Side-chain requirements of a minibinder for the UPF0102 protein J6V19_01925

The site studied on J6V19_01925, a UPF0102 protein from Rikenellaceae, posed a problem of mixed chemistry. Its aromatic and aliphatic side chains lay among charged residues and backbone groups on strands, loops and helices, so a binder had to cover nonpolar surface while leaving polar groups with partners. All structures and binding effects described here were computed, and would need to be confirmed by experiment.

Target sequence: MFDVTSIDVGSRGEDIAMEWLREQGYYIVERNWRIGHYEIDIIAQHFDTLHFVEVKTRKLGGWQSPYDSIDSRKIAALRRGALAYRNIHHTPFEIQFDLIAIVIDDHGNYTLEYTERII

Starting 89-residue minibinder: MTVEEFKKKAPKFNGYPDNELNHRFLEIGAKALSPFFEDNSKLDPEKLADLVAEGIRKELPEVSEKETLVQAKGLTSAFLHFHAKRLAQ

Predicted complex (target, then binder):
């Protein structure tokens, strides 16, 4: 069976991303922040910048790539999510949109690539 | 924001493991940053992190430089996050 449920793989990927960001000195503000139909996987503070981090996780040997481009609908949703967040929290910080791409094998080993400013 | 409010809030959001070393980092960071809790001016994040790092080096010299810098960044980032929320009230 090659298929772990997408929820299990994705949740594992988000845990990996959160721990990695913490090890880089980020402060995790939110995980799975939602308002309406908008969703931000991780919101992390690094000095005076808020990072809205999308986490894409795939299983090694799967036919989907976590490096597939984020389409224009997702970009628009991320921008609207940031506006909603700013309106709710009145943050003066700049908001930056990043991607963490994770590939996990059957033994729990993983690779991680962090790409800043995908928007 | 008070030192006690910062110490209560900062661990909650960062997946804080409740151990003695993390309590020491938090106390050191809060002490180093306390002069700035009521400062409404634009704060220099790197300067603040330097102050926290110096506090860690002084009180916990056994901690590696890598871990010192990671903790200094994290505590500074937490402080700036909550400092901005206080100013926005």
């Amino acid at each position: 069976m090659f298929d772990v449920t997408s929820i299990d793989v994705g949740s594992r990927g988000e845990d990996i991303a959160m721990e990695w960001l913490r090890e880089q000195g980020y402060y995790i503000v939110e995980r799975n922040w939602r308002i309406g139909h908008y969703e931000i996987d991780i919101i992390a503070q690094h000095f005076d910048t808020l990072h809205f981090v999308e986490v894409k996780t795939r299983k090694l040997g799967g036919w989907q790539s976590p490096y597939d481009s984020i389409d224009s609908r997702k970009i628009a949703a991320l921008r609207r999510g940031a506006l909603a967040y700013r309106n709710i929290h009145h943050t003066p910080f700049e908001i930056q949109f990043d991607l963490i791409a994770i590939v996990i094998d059957d033994h729990g080993n993983y690779t991680l690539e962090y790409t800043e400013r995908i928007i | 924001m008070t030192v006690e409010e910062f110490k209560k809030k900062a661990p909650k959001f960062n997946g804080y493991p409740d151990n003695e070393l993390n309590h020491r980092f938090l106390e050191i960071g809060a002490k180093a940053l306390s002069p700035f809790f009521e400062d409404n001016s634009k704060l220099d994040p790197e300067k603040l992190a330097d102050l926290v790092a110096e506090g860690i080096r002084k009180e916990l010299p056994e901690v590696s430089e890598k871990e010192t810098l990671v903790q200094a960044k994290g505590l500074t980032s937490a402080f700036l996050h909550f400092h901005a929320k206080r100013l926005a009230q």

In the starting model, the binder's fourth helix lay across target Y27, Q45 and F47, while the end of its first helix and the following loop met target R22 and Y27 to V29. Each step was compared with the parent sequence, meaning the best design up to that point.

The first step combined S77N, H81M and F82Y, and the binder was predicted to bind far worse. In the parent, binder S77 had hydrogen-bonded to the backbone of target F47, H81 to target Q45, and F82 had grazed target Y27. The variant could not be placed reliably on the target, so the loss could not be traced to any one of these fourth-helix mutations.

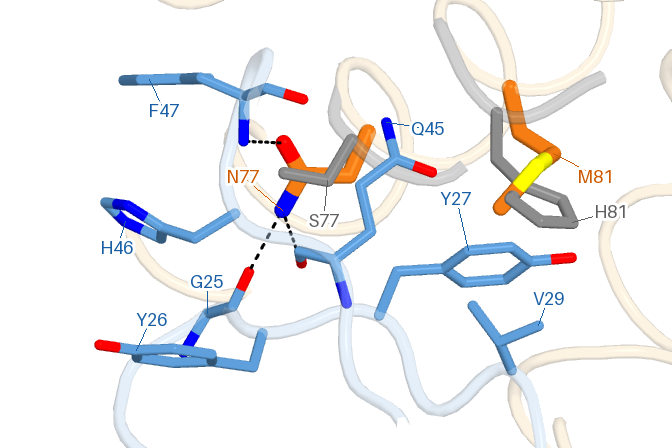
S77N and H81M near target V29, Q45, H46 and F47, with old side chains in gray, new ones in orange and target residues in blue. The close-ups each come from a single predicted structure, whose polar contacts are dashed; the text counts only contacts that most of the models share.

N14E, V70R and F82M together amounted to a neutral change in predicted binding. In the binder's loop, E14 kept the backbone hydrogen bond to target R22 but gave up contacts with Y27 and I28, and binder A10 and M82 also lost touch with Y27. R70 added a hydrogen bond to the backbone of target R22, and binder F13 reached I28. Gains and losses seemed to cancel, and the parent was kept.

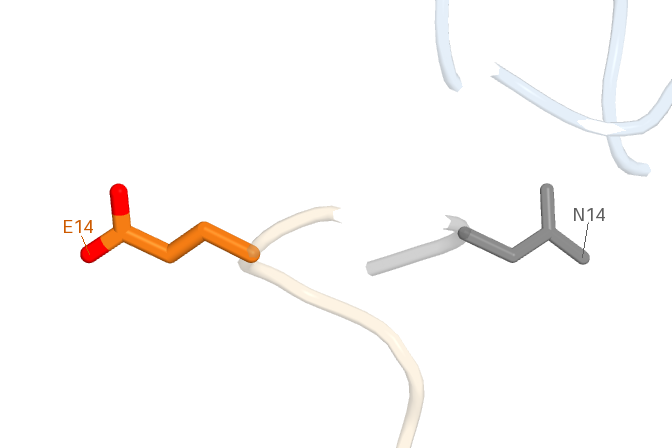
N14E, with the old binder superimposed on the new pose and no target residue near enough to draw.

Against the parent sequence, S77W likely lost on binding by a wide margin. The tryptophan touched more of the target, including G25 and Y26, but lacked the serine's hydrogen bond to the F47 backbone. Binder A49 and K73 came away from F47, and the backbone bond between binder G74 and target G25 disappeared. The bulky ring probably propped the helix off the surface.

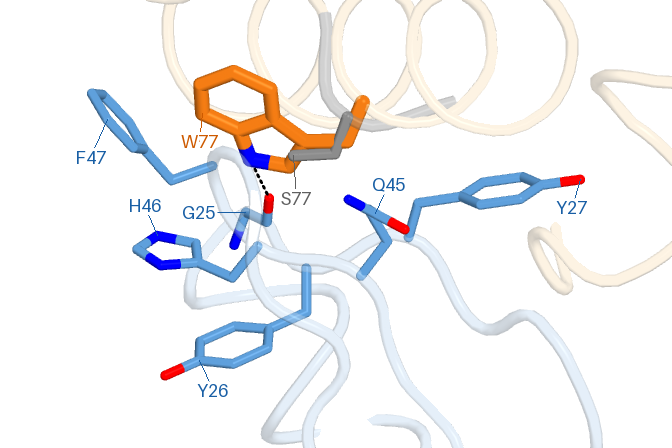
S77W among target G25, Y26, Q45, H46 and F47.

The variant carrying F13A, S77A and L80I lost on predicted affinity. Binder A13 no longer reached target V29, and A77, having no hydroxyl, could not bond to the F47 backbone. Although I80 held F47 and gained target F93, binder A49, K73 and T76 all left F47. Weaker enclosure of that ring was a plausible cause, though no single mutation was isolated.

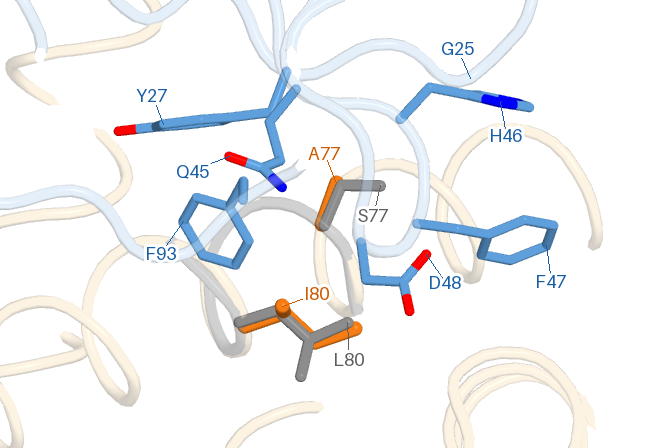
S77A and L80I beside target Q45, F47 and F93.

The R24K variant was modelled as about as good a binder as the parent. Neither side chain at this second-helix position made lasting contact with the target, and the positive charge was conserved. A new contact between binder Y16 and target R22 brought no evident benefit, and the mutation was not retained.

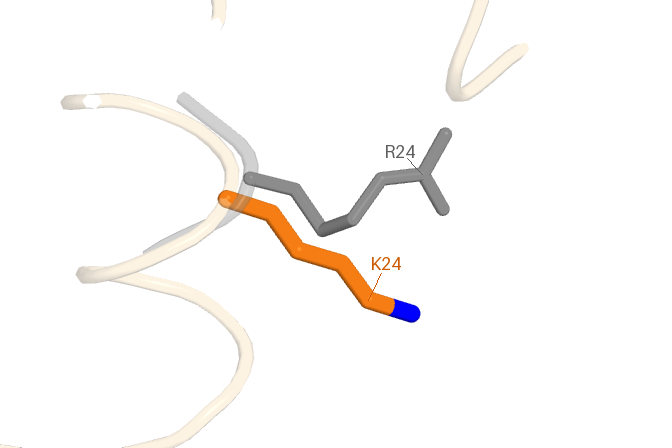
R24K, with no target residue close enough to be shown.

With L80H, the binder was expected to bind far worse. Binder L80 had rested against target F47, and the variant yielded no dependable complex. Since this was the only mutation, it suggested that a polar imidazole was a poor replacement for an aliphatic side chain beside that phenyl ring.

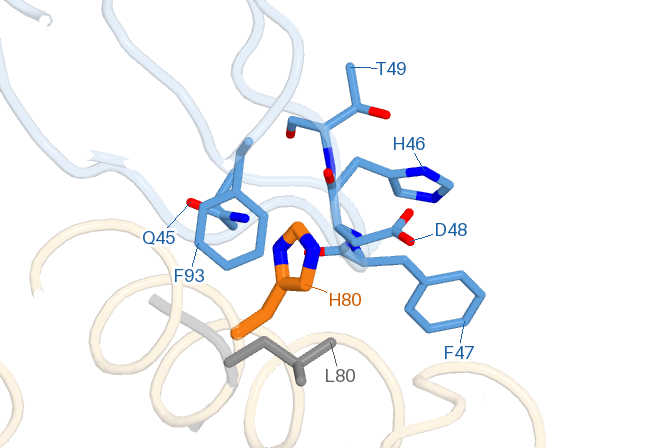
L80H near target F47, D48 and F93, with the variant overlaid on the earlier design's pose.

E46S counted as a neutral mutation in the predictions. Binder E46, on the third helix, had only brushed target F47, and serine made no persistent contact. So marginal an interaction apparently cost little to remove, and the parent stood.

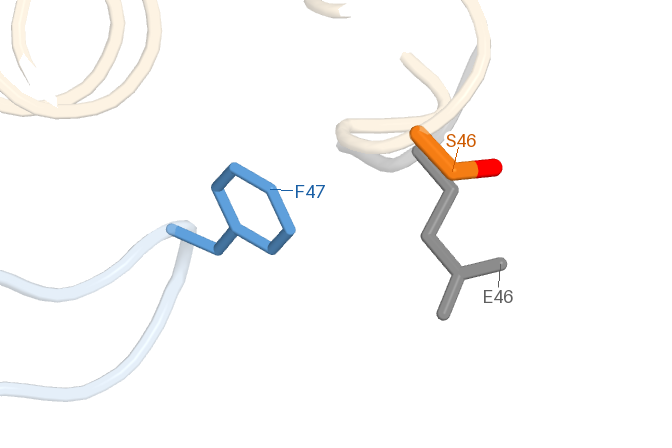
E46S next to target F47.

Taken together, F13A, P45E and T76I likely lost heavily on binding. Binder A13 again let go of target V29, and although I76 stayed against target F47, binder A49 did not. E45 preserved the proline's contacts but set a carboxylate close to target D48. Charge repulsion may have compounded the loss of the aromatic ring at position 13.

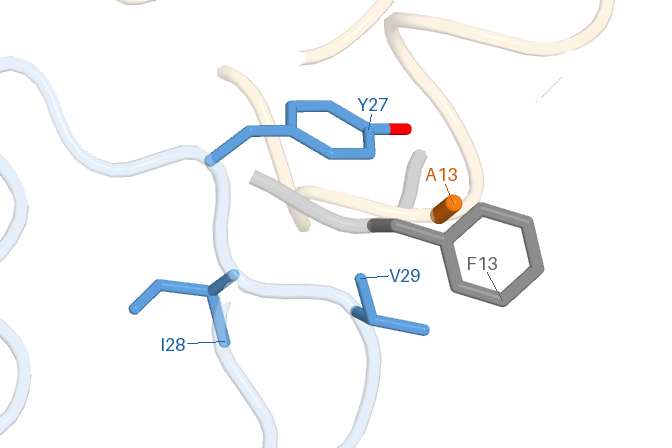
F13A beside target Y27, I28 and V29.

The variant combining S77N, H81F and A84G won on predicted affinity and became the parent sequence. Binder N77 hydrogen-bonded to the backbones of both target G25 and F47, as suited an amide that can donate and accept. F81 gave up the histidine's bond to Q45 but spread across target Y27, V29, Q45, L50 and F93, a largely nonpolar patch. G84 scarcely met target P92 and F93, while binder A88 now reached P92. Credit could not be divided among the mutations, but the result showed that S77N, present in the first step too, was acceptable with different neighbors.

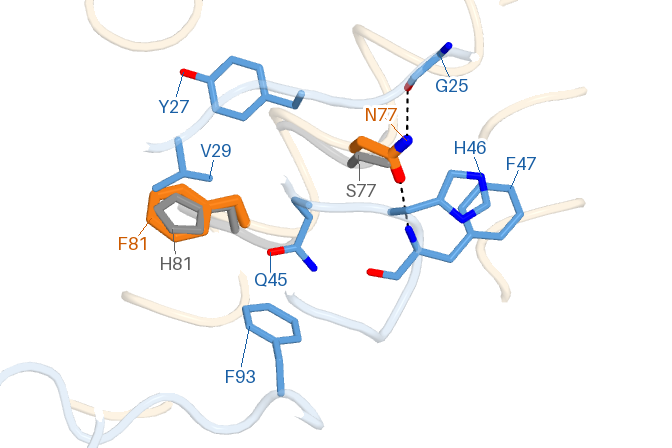
S77N and H81F among target G25, Y27, V29, Q45, F47 and F93.

The A78I variant was predicted to be a far worse binder than this new parent. Binder A78 had sat against target Y27, and with isoleucine no credible docked arrangement emerged. A larger, branched side chain probably did not fit between the helix and the tyrosine.

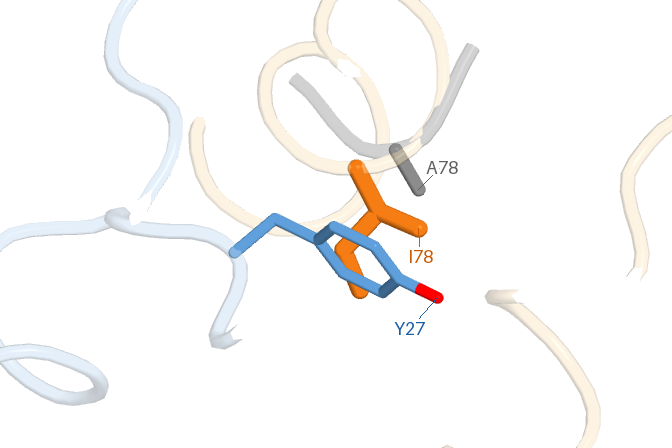
A78I against target Y27, with the variant placed on the earlier design's pose.

When Y16F, K73R and F81H were introduced, the binder was computed to bind far worse. Binder Y16 had lightly touched target R22, K73 had lain along G25 and F47, and F81 had covered the nonpolar patch. No reliable complex remained to inspect. Returning to histidine may have forfeited that coverage, but the starting design had tolerated H81, so the other mutations could have mattered as much.

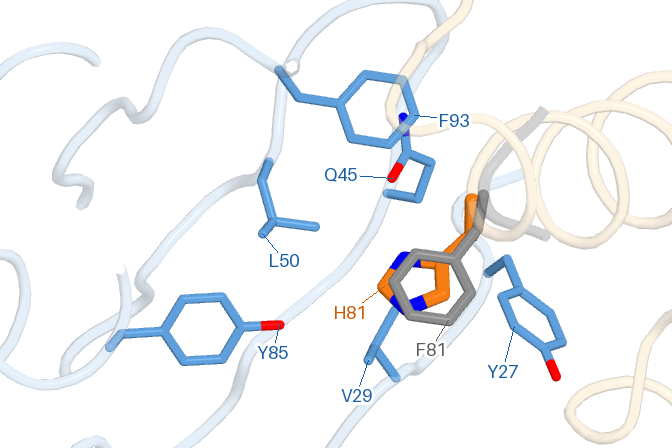
F81H near target Y27, V29, L50 and F93, with the variant overlaid on the earlier design's pose.

K12R represented a large downgrade in predicted binding. The lysine, in the binder's loop, had just reached target Y27, whereas the arginine lay against target P92 in a shifted pose, and binder N14 lost its backbone bond to R22. Charge was conserved, so the guanidinium's shape may have favored a poorer placement.

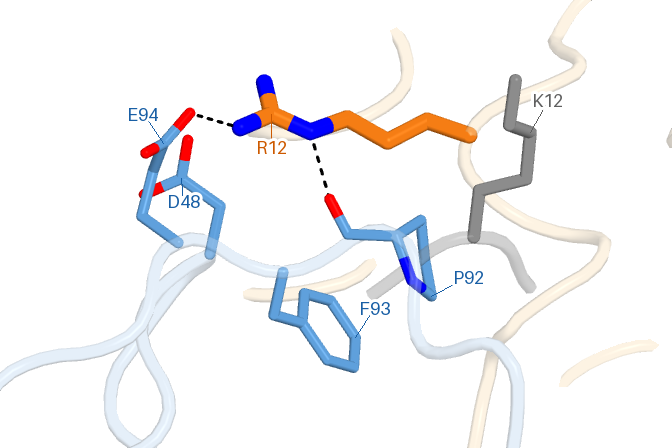
K12R near target D48, P92, F93 and E94, with the old binder superimposed on the new pose.

Against the parent sequence, G15M likely won on binding, and it was carried forward. Binder G15 had skimmed target R22, and the methionine made no lasting target contact at all. Its neighbors rearranged, however: K12 gained a hydrogen bond to the backbone of target V29 and a salt bridge with E30, F13 moved from Y27 to I28, and N14 released its backbone bond to R22. Replacing the flexible glycine probably favored a loop conformation better matched to the target strand.

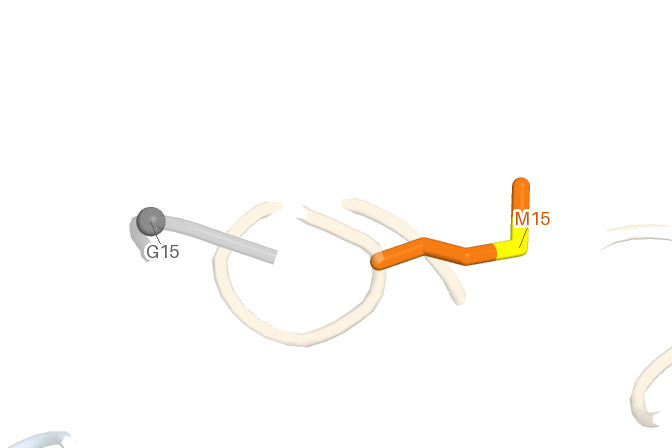
G15M, with the old binder laid over the new pose and no target residue within drawing range.

The variant with F13Y, K73Y and F82E lost badly on modelled affinity. Binder F13 had lain along target I28 to R31 and bonded through its backbone to R22, but Y13 held none of these. Y73 kept target F47 without G25, and E82 lost Y27. The pose shifted, and binder K9, A10 and K12 lost their hydrogen bonds to the target strand. Added polarity at 13 or 82, or bulk at 73, could have been responsible.

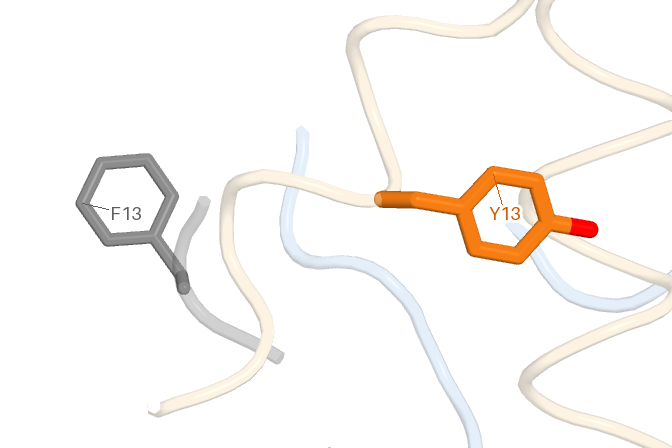
F13Y, with the old binder overlaid on the new pose and no target residue near enough to appear.

The N14G variant was predicted to bind about as well as the parent, which was retained. Glycine gave up the asparagine's contacts with target R22, Y27 and I28, and binder K9's backbone bond and K12's salt bridge also went. Binder K12 and M15 settled against Y27, however, and M15 against I28, suggesting that the loop could compensate by repacking.

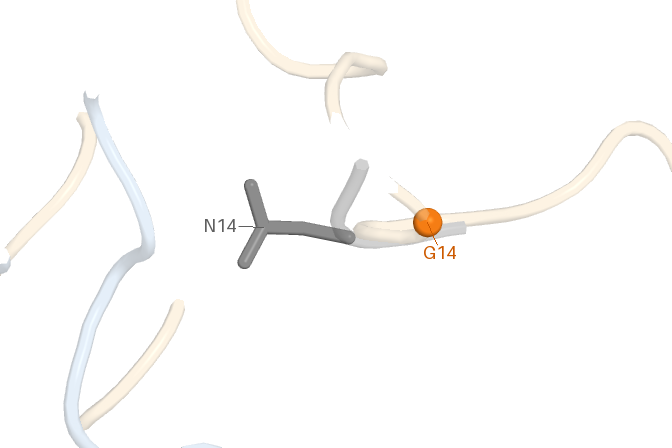
N14G, shown with the old binder on the new pose and no target residue close enough to draw.

Once K9M, V70T and A78E were made, the binder was expected to bind worse. T70 still touched target E23 and E78 still touched Y27, but the hydrogen bonds from binder positions 9, 10 and 12 to the target strand were lost. A new salt bridge between binder K42 and target D48 did not make up the difference. A larger, charged residue at 78 may have disturbed the fit around Y27, though K9M could also have contributed.

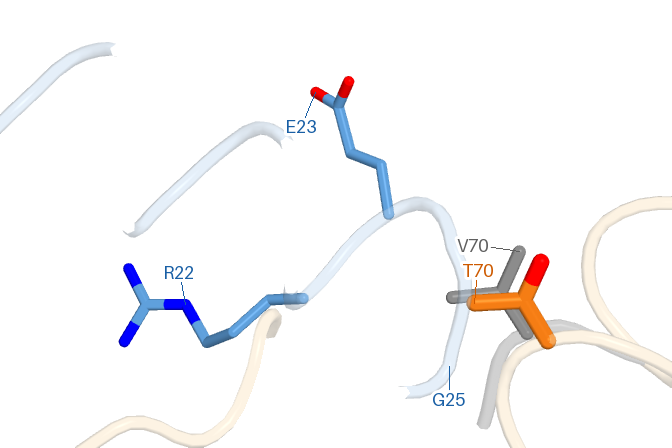
V70T beside target R22, E23 and G25.

L80N, F81Y and A88Q together constituted a severe downgrade in computed binding. The original binder residues had met target F47, the patch around L50, and P92, respectively, and the variant found no convincing position on the target. Each mutation added a polar group at a largely nonpolar contact, and L80N recalled the result with L80H, but their shares could not be separated.

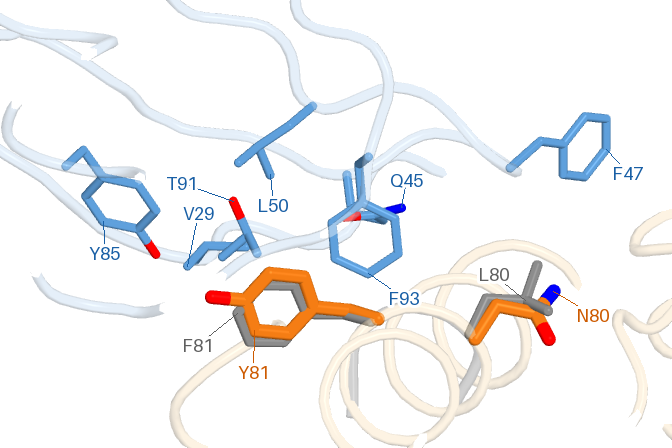
F81Y and L80N near target V29, F47, L50 and F93, with the variant superimposed on the earlier design's pose.

K73D likely lost to the parent on binding by a large margin. Binder K73 had lain against target G25 and F47, and the aspartate variant gave no trustworthy complex. Because no salt bridge had been modelled for the lysine, its long aliphatic stem may have mattered, something a short carboxylate could not supply.

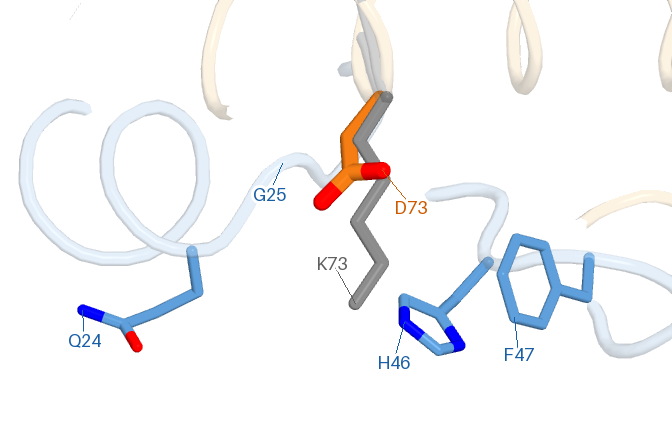
K73D near target G25, H46 and F47, with the variant laid over the earlier design's pose.

The E46K variant tied with the parent on predicted affinity and was not adopted. Binder K46 touched target F47 as the glutamate had, and binder F13 gained contact with target M18. As with E46S, charge at this position appeared to matter little.

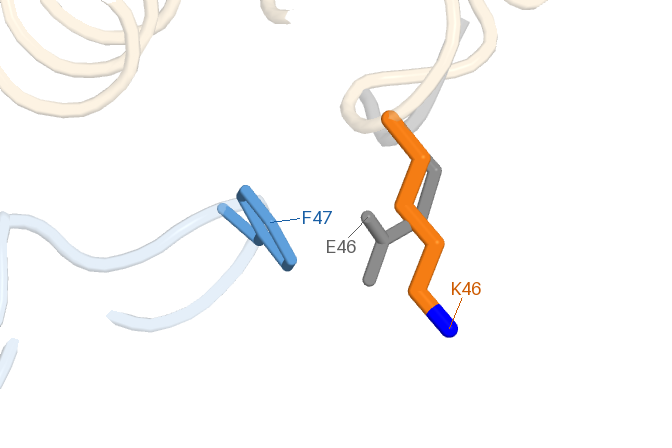
E46K alongside target F47.

The best design overall carried G15M, S77N, H81F and A84G. It was predicted to bind far better than the starting design, with a confidently modelled interface.

Final binder sequence: MTVEEFKKKAPKFNMYPDNELNHRFLEIGAKALSPFFEDNSKLDPEKLADLVAEGIRKELPEVSEKETLVQAKGLTNAFLFFHGKRLAQ

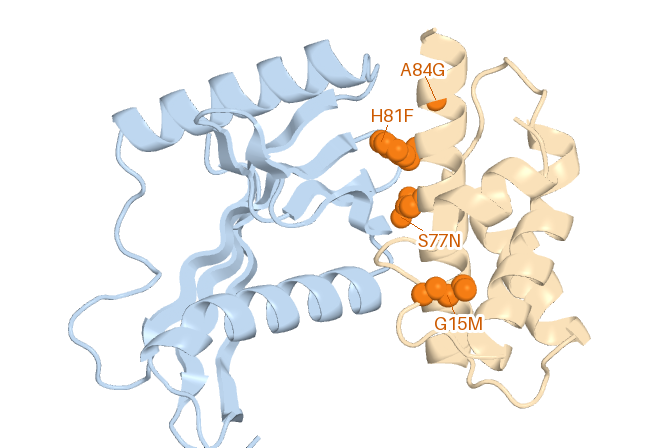
The whole final complex, with the target in pale blue, the binder in pale orange and side chains that differ from the start as orange spheres.

The predictions favored an interface carried by the binder's fourth helix and the loop after its first. On the helix, they favored a compact hydrogen-bonding residue at 77, such as asparagine, facing the backbones of target G25 and F47, together with phenylalanine at 81 over target Y27, V29, L50 and F93. Target F47 was best flanked by lysine at binder position 73 and leucine at 80, and target Y27 by a small alanine at 78. In the loop, they favored lysine at 12 and phenylalanine at 13 along the target strand from I28 to R31, with methionine rather than glycine at 15. Binder positions 14, 24 and 46 tolerated the substitutions tried. The changes to avoid were bulk at 77 or 78, a polar residue at 80, aspartate at 73, arginine at 12 and, less certainly, an acidic side chain beside target D48.